Side-chain requirements for a minibinder against Amycolatopsis YjbR

A protein surface that mixes charged and nonpolar groups poses a problem of desolvation: a binder has to displace water from it while compensating any polar group it buries. The site considered here, on the YjbR protein of Amycolatopsis, is of this kind, consisting largely of strands and loops rich in arginine. The binder is a helical miniprotein of 64 residues.

Target sequence: MTDLEDLREIVLTLPATTEGTHFRRPAYLVDRRSFVGVQDDGRVSLTMAADQVAGVVAEDPAALAEVRRGDTPVGVTVELAKVDRARLAELVELSWRSKAPRRLLADREAGRRAGCGRAERRAR

Starting binder sequence: QYITEDDLDAIFDELEDEYTPEEQAYAKRMIREMLRKNGKGGISEEDALDAIEYAVFQYAIANQ

The two are predicted to dock like this:
């Protein structure tokens, strides 16, 4: 079970994220690109790569709903009270990746690889 | 490059193939309201393009 304060804390741990306001509601951006919004009814919107949307909704159909532009999935809505903090963090990470510039994606992947790459480099 | 209300028609002309007419009409209304609240200084073109994309995303939510 999560709320808007949990969302804010999770989002602001990600690189280059800021909190803003779009149309009188909170929004979150990565490097000036919007990826998280808050709806009037309290649902949270997350942009997401089209090939990931169906899978995440299928895992949490009571908590998530698909957002489509025509036939193209473009993100999800989330009922915060129906997801735990770990799941919300996973969804937010996917959303961040959908809008983060290539440089930041490369930096994040390199950081994750540093722990594994040390062992592999020595083996070679 | 700061964008004001007077620039909106030109911006949406450049985006004609990226959004449907309904999306453009909705986004134009939302951006115009945002620009009026933001005062005479306008917003950067980059921020305007993001706000348009966000408005289109919000339009999609409303039409579920």
């Amino acid at each position: 079970m999560t709320d808007l304060e949990d969302l804010r804390e999770i989002v602001l741990t990600l690189p280059a994220t800021t909190e803003g306001t779009h149309f009188r509601r909170p929004a979150y951006l990565v490097d000036r690109r919007s990826f998280v919004g808050v709806q009037d009814d309290g649902r949270v919107s997350l942009t997401m790569a089209a090939d990931q949307v169906a899978g995440v909704v299928a895992e949490d159909p009571a908590a998530l709903a698909e957002v489509r532009r025509g036939d193209t999935p473009v993100g999800v809505t989330v009922e915060l009270a129906k997801v735990d903090r770990a799941r919300l963090a996973e969804l937010v990470e996917l959303s961040w990746r959908s809008k983060a510039p290539r440089r930041l994606l490369a930096d994040r992947e390199a950081g994750r690889r540093a722990g594994c790459g040390r062992a592999e480099r020595r083996a070679r | 490059q700061y964008i004001t209300e007077d620039d909106l028609d030109a911006i949406f002309d450049e985006l004609e193939d990226e959004y449907t007419p309904e999306e453009q009409a909705y986004a134009k209304r939302m951006i115009r309201e945002m620009l009026r609240k933001n005062g005479k200084g306008g917003i950067s073109e980059e921020d305007a393009l993001d706000a348009i994309e966000y408005a289109v995303f919000q339009y999609a939510i409303a039409n579920q």

All structures and effects on binding described here are computed, not measured. Each step alters the baseline, meaning the best design so far, and is compared with it. Substituted residues belong to the binder, and the residues they contact belong to the target.

1. Y54->W replaces a tyrosine in the third helix that lies against target H22, F23, S34 and G37. For this variant, predicted affinity rises relative to the baseline. Tryptophan keeps those partners and adds F35, V36 and T47, while binder Q58 gains a hydrogen bond to target R25. The larger ring probably covers the strand surface more completely, and W54 enters the baseline.

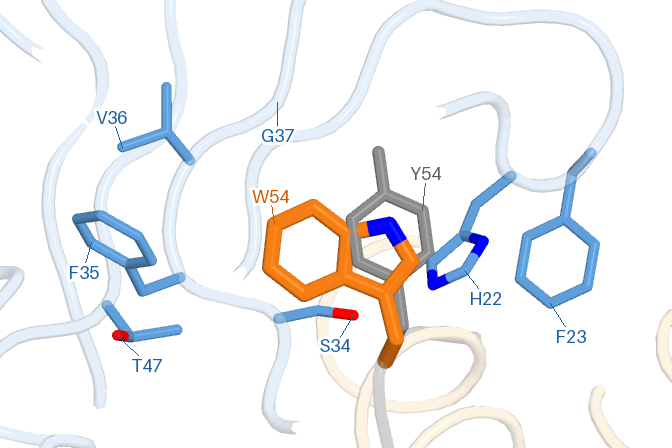
Y54->W beside target H22, F23, S34 to G37 and T47, with the old side chain gray, the new one orange and target residues blue. Each close-up shows one of several predicted models, with close polar atoms joined by dashes; the description keeps to bonds found in a majority of the models.

2. M30->N + D50->E + I61->V alters a methionine on target F23, an aspartate that touches R33 and hydrogen-bonds to S34, and an isoleucine on Q39, V67 and T77. Bearing these substitutions, the binder is predicted to bind less strongly. N30 still meets F23, but E50 exchanges the S34 bonds for a salt bridge to R33, which binder E53 loses. V61 trades T77 for S45. The lost hydrogen bonds may matter, although no substitution is isolated.

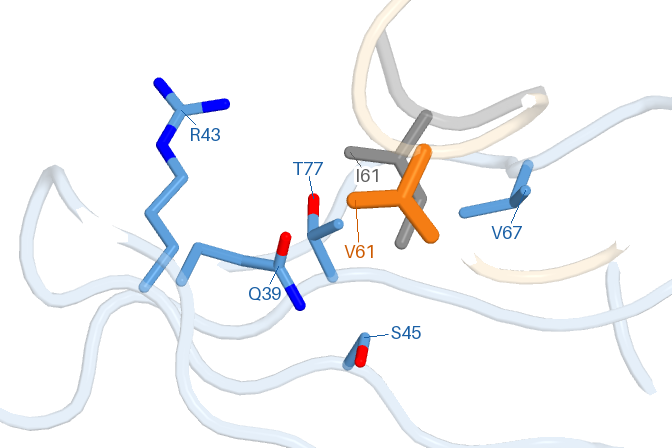
I61->V with target Q39, S45, V67 and T77.

3. D50->R acts alone on the aspartate bonded to the side chain and backbone of target S34. Modelled binding goes down. Arginine loses these bonds and lies against R32 and R33, so charge repulsion probably compounds the loss.

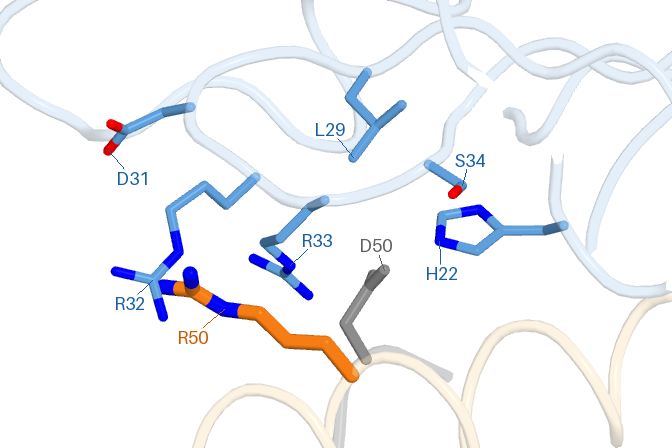
D50->R with target R32, R33 and S34.

4. D50->F + V56->L + A60->L changes that same aspartate, a valine on target R69 and an alanine grazing V67, R68 and R69. Predicted affinity falls steeply. F50 rests on R32 and R33 without bonding to S34, and L60 meets R69 as L56 withdraws. Binder I31, M34 and W54 all leave target F23, while Y26 and R29 reach it. The added bulk may shift the whole binder.

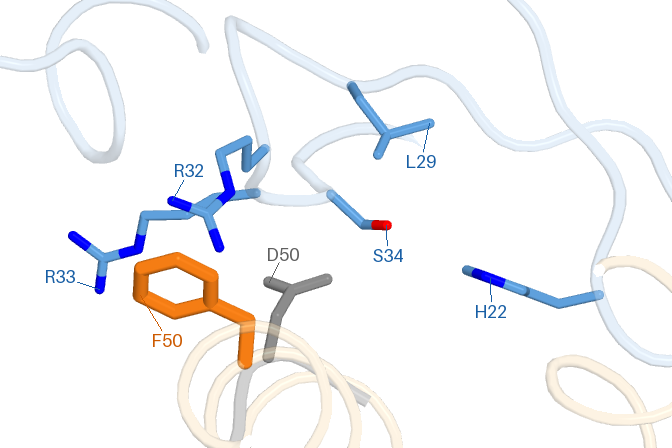
D50->F with target R32, R33 and S34.

5. E46->D shortens a third-helix glutamate lying against target R32. The variant is expected to bind with about the same strength. Aspartate makes no lasting contact, suggesting that this interaction contributes little.

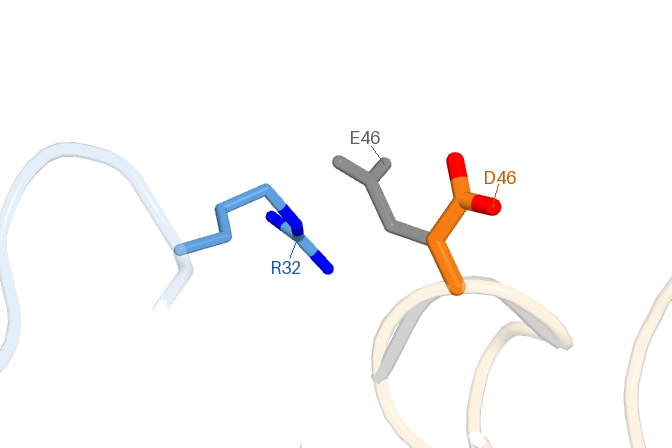
E46->D with target R32.

6. I31->V + E33->Y + E46->T involves residues that respectively rest on target F23, brush R24 and lie along R32. Computed binding stays roughly where it was. V31 recedes from F23, Y33 hydrogen-bonds to R24, T46 retains R32, and binder W54 loses target T47. These changes may be individually minor or may cancel.

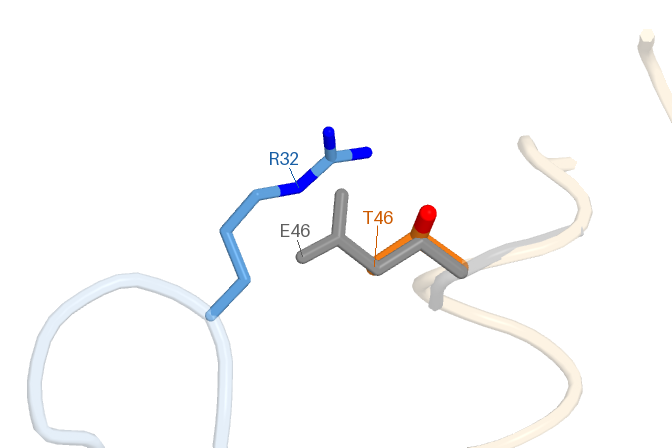
E46->T with target R32.

7. I61->F places an aromatic ring where isoleucine meets target Q39, V67 and T77. Predicted affinity falls below that of the baseline. Phenylalanine keeps those partners and adds R43, so the contacts do not explain the decline; a rigid ring may simply fit less well.

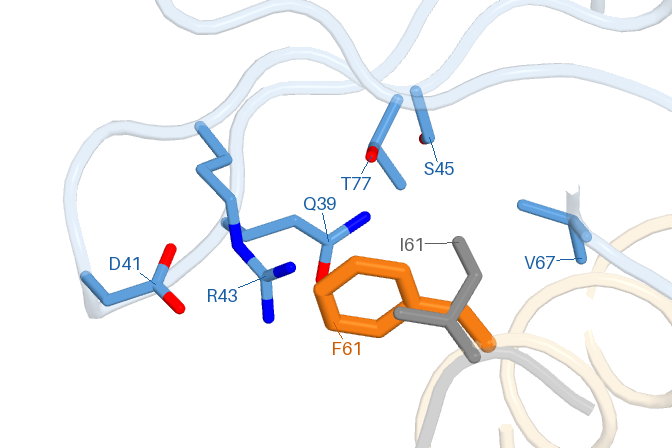
I61->F with target Q39, R43, V67 and T77.

8. S44->N changes a loop serine with no persistent target partner. With this substitution, the binder is predicted to hold the target about as strongly. Asparagine only skims R32, and binder E46 loses its contact there, consistent with a peripheral role for both positions.

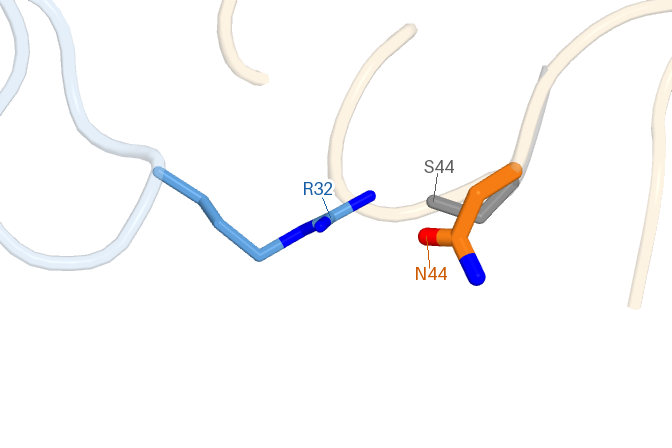
S44->N with target R32.

9. F57->L removes a third-helix ring seated among target S45, L46, T47, V67, V74 and G75. Modelled binding goes down. Leucine makes only glancing contact with T47, V67 and V74. Although hydrophobic, it apparently lacks the breadth to cover this patch.

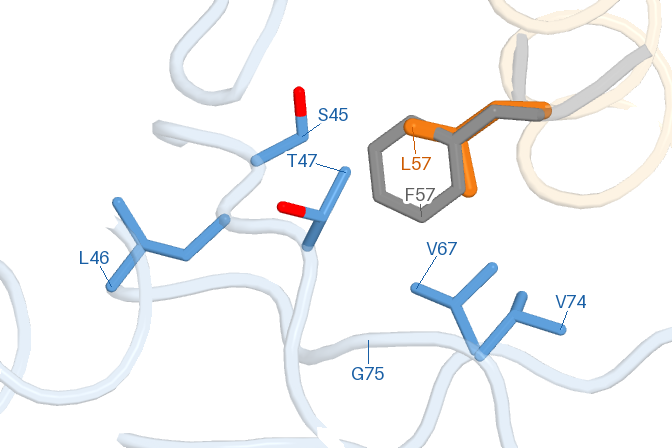
F57->L with target S45 to T47, V67, V74 and G75.

10. E23->S + F57->Q + I61->V alters the glutamate paired with target R69, together with the phenylalanine and isoleucine that share V67. Predicted affinity falls sharply. No reliable bound arrangement emerges, so new contacts cannot be assigned. Giving up a salt bridge and nonpolar surface together plausibly leaves too little to orient the binder.

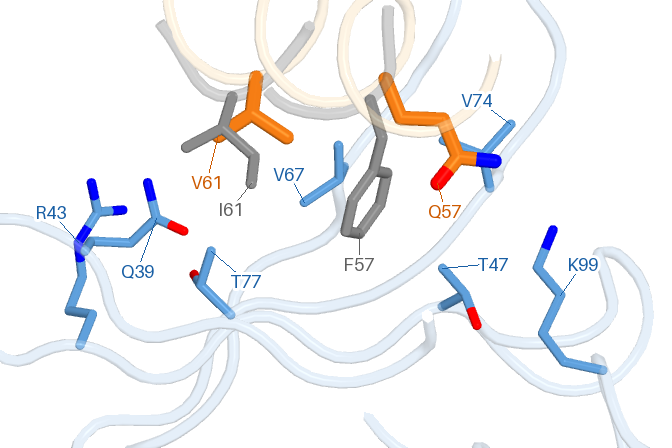
F57->Q + I61->V, with the variant superimposed on the earlier design's pose, near target Q39, T47, V67, V74 and T77.

11. M34->E introduces a charge where a second-helix methionine lies on target F23. The variant is expected to bind with essentially unchanged strength. Glutamate still contacts F23 and also hydrogen-bonds to its backbone, which may offset the loss of nonpolar character.

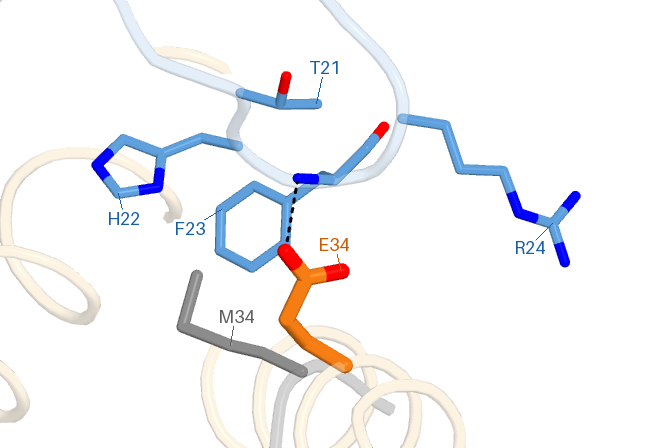
M34->E with target F23 and R24.

12. V56->E puts an acid in place of the valine resting on target R69. Computed binding goes down. E56 forms a salt bridge with R69, but binder Y19 loses that arginine and binder I31 and M34 leave target F23, amid other rearrangements. Since binder E23 already pairs with R69, another acid may disturb more than it contributes.

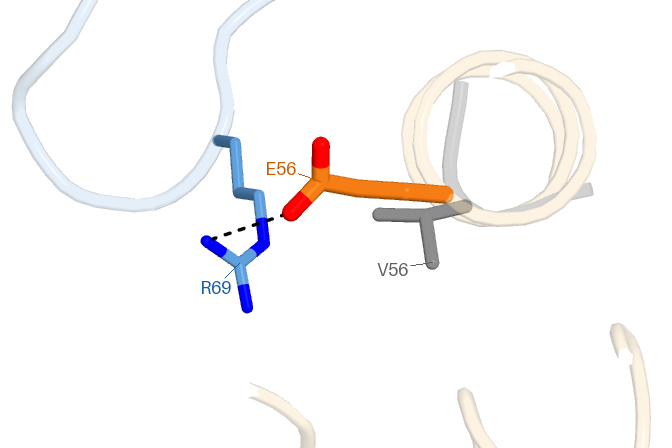
V56->E with target R69.

13. Q58->R replaces a third-helix glutamine hydrogen-bonded to target R25 and Q39. For this variant, predicted affinity falls. Arginine loses both bonds and lies against F23 instead. Its side chain cannot accept a hydrogen bond from R25, which probably makes it a poorer partner than the amide.

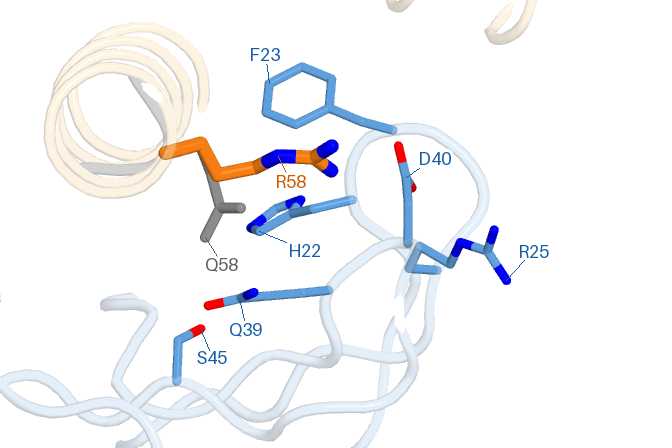
Q58->R with target F23, R25 and Q39.

14. E23->V removes the second-helix carboxylate that forms a salt bridge with target R69. Bearing this substitution, the binder is predicted to bind far less strongly. Valine finds no stable partner, and binder I31 and M34 slip off target F23. New polar contacts form elsewhere without making up the loss. The ion pair thus appears to help position the second helix, in keeping with step 10.

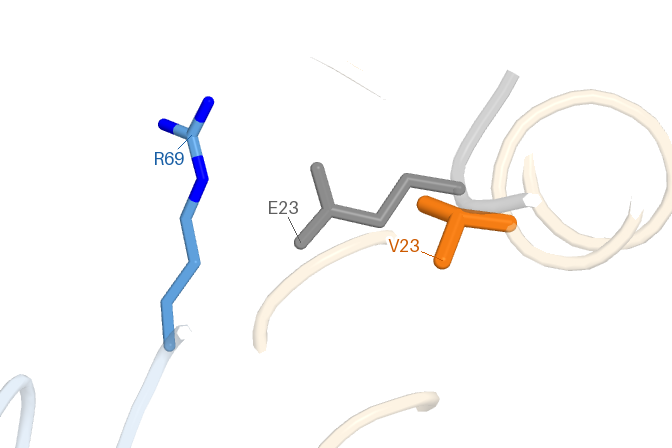
E23->V with target R69.

15. Y19->F deletes the hydroxyl from a loop tyrosine lying against target R69. Modelled binding goes down. The ring stays on R69, while the distant salt bridge from binder E53 to target R33 disappears. The local contacts offer no clear explanation.

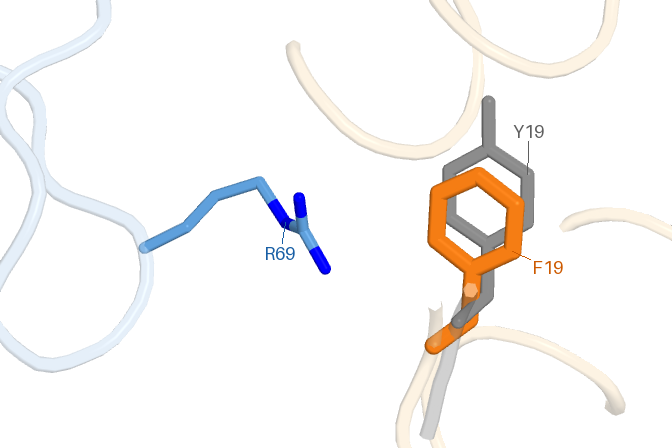
Y19->F with target R69.

16. F57->I substitutes a branched aliphatic side chain for the ring spanning target S45 to T47, V67, V74 and G75. Predicted affinity falls. Like leucine, isoleucine only grazes T47, V67 and V74, and binder E53 and Q58 lose their links to target R33 and R25. Both results suggest that this position needs a broad, flat side chain.

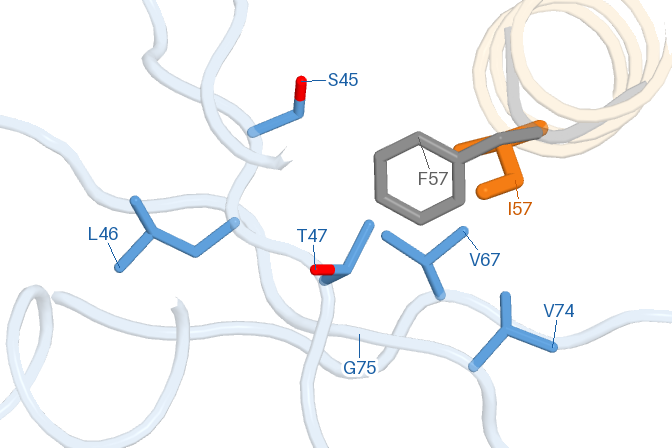
F57->I with target S45 to T47, V67, V74 and G75.

17. S44->E + D50->N + A51->L changes the unengaged loop serine, the aspartate bonded to target S34 and an alanine scarcely reaching F23. The variant is predicted to bind more strongly. N50 preserves the S34 hydrogen bonds, unlike the other replacements at this position, and adds one to the R32 backbone. L51 settles against H22 and F23, whereas E44 only skims R32. The added bond and packing are plausible causes, but their contributions cannot be separated. All three substitutions enter the baseline.

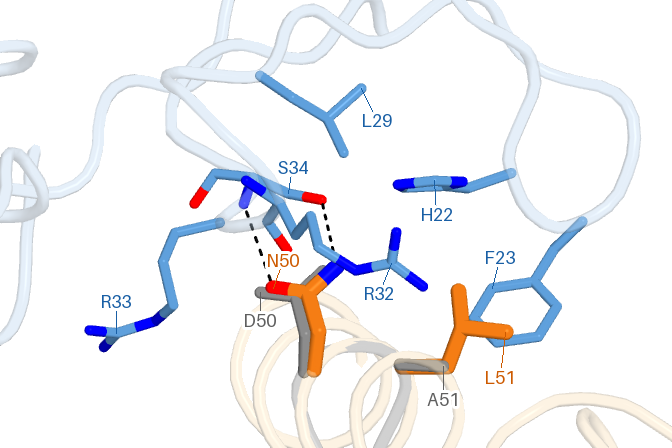
D50->N + A51->L with target H22, F23, R32, R33 and S34.

18. E22->K + M34->Q + K37->D alters a glutamate with no regular partner, the methionine on target F23 and a lysine against the like-charged R24. Computed binding stays about level. K22 remains unengaged, Q34 keeps F23 and bonds to its backbone, and D37 forms a salt bridge with R24. That pair may be too exposed to water to add much, and the baseline is retained.

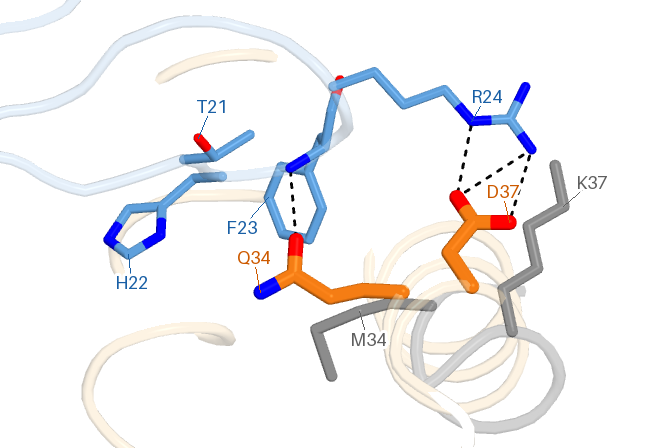
M34->Q + K37->D with target F23 and R24.

19. E18->Y + M30->S + E46->M changes a first-helix residue whose backbone bonds to target R69, a methionine on F23 and a glutamate now ion-paired with R32. Predicted affinity remains much the same, so the baseline stands. Y18 preserves the backbone bond, S30 still touches F23, and M46 largely releases R32. The original side chains appear to contribute little.

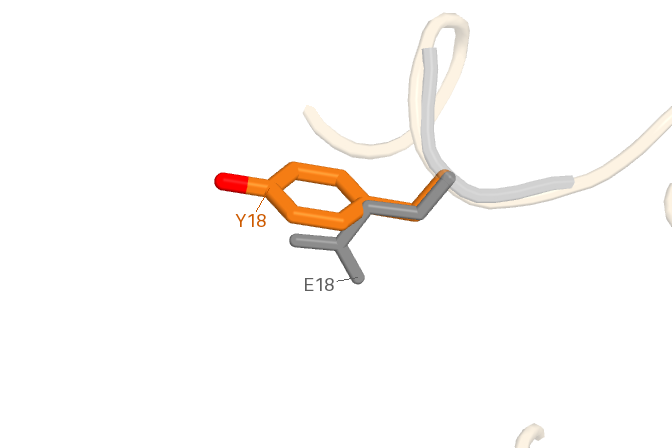
E18->Y, with no target residue near enough to be drawn.

The best design overall is that of step 17, carrying S44->E + D50->N + A51->L + Y54->W. It is predicted to bind far more strongly than the starting binder, with a confidently modelled interface.

Final binder sequence: QYITEDDLDAIFDELEDEYTPEEQAYAKRMIREMLRKNGKGGIEEEDALNLIEWAVFQYAIANQ

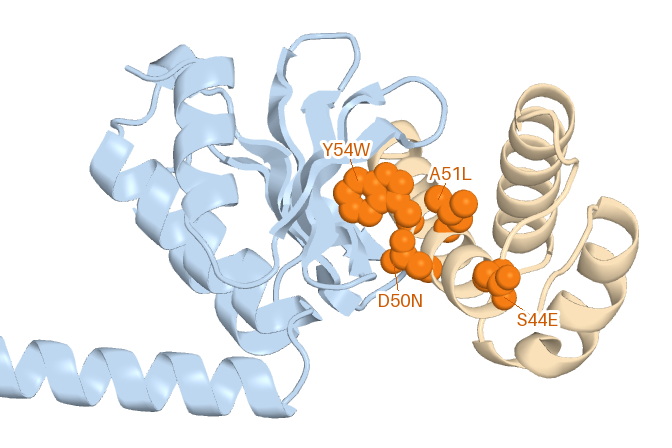
The final complex, with the target pale blue, the binder pale orange and side chains that differ from the start shown as orange spheres.

The predictions favor an interface carried mainly by the binder's third helix: tryptophan at 54 across target H22, F23 and S34 to G37, phenylalanine at 57 on the patch around T47, V67 and V74, and isoleucine at 61 beside V67 and T77. They favor a short hydrogen-bonding side chain at 50 for target S34, with asparagine there and leucine at 51 supported as part of a combination, and glutamine at 58 for target R25 and Q39. Target R69 is best served by binder glutamate 23, accompanied by tyrosine 19 and valine 56.

Binder positions 18, 22, 30, 31, 33, 34, 37, 44 and 46 appear more tolerant, though several were varied only in groups. The predictions disfavor losing the acid at 23, smaller aliphatic residues at 57, phenylalanine at 19 or 61, long or bulky residues at 50, and arginine at 58. Despite the target's many arginines, an added acid, as at 56, does not by itself improve predicted binding.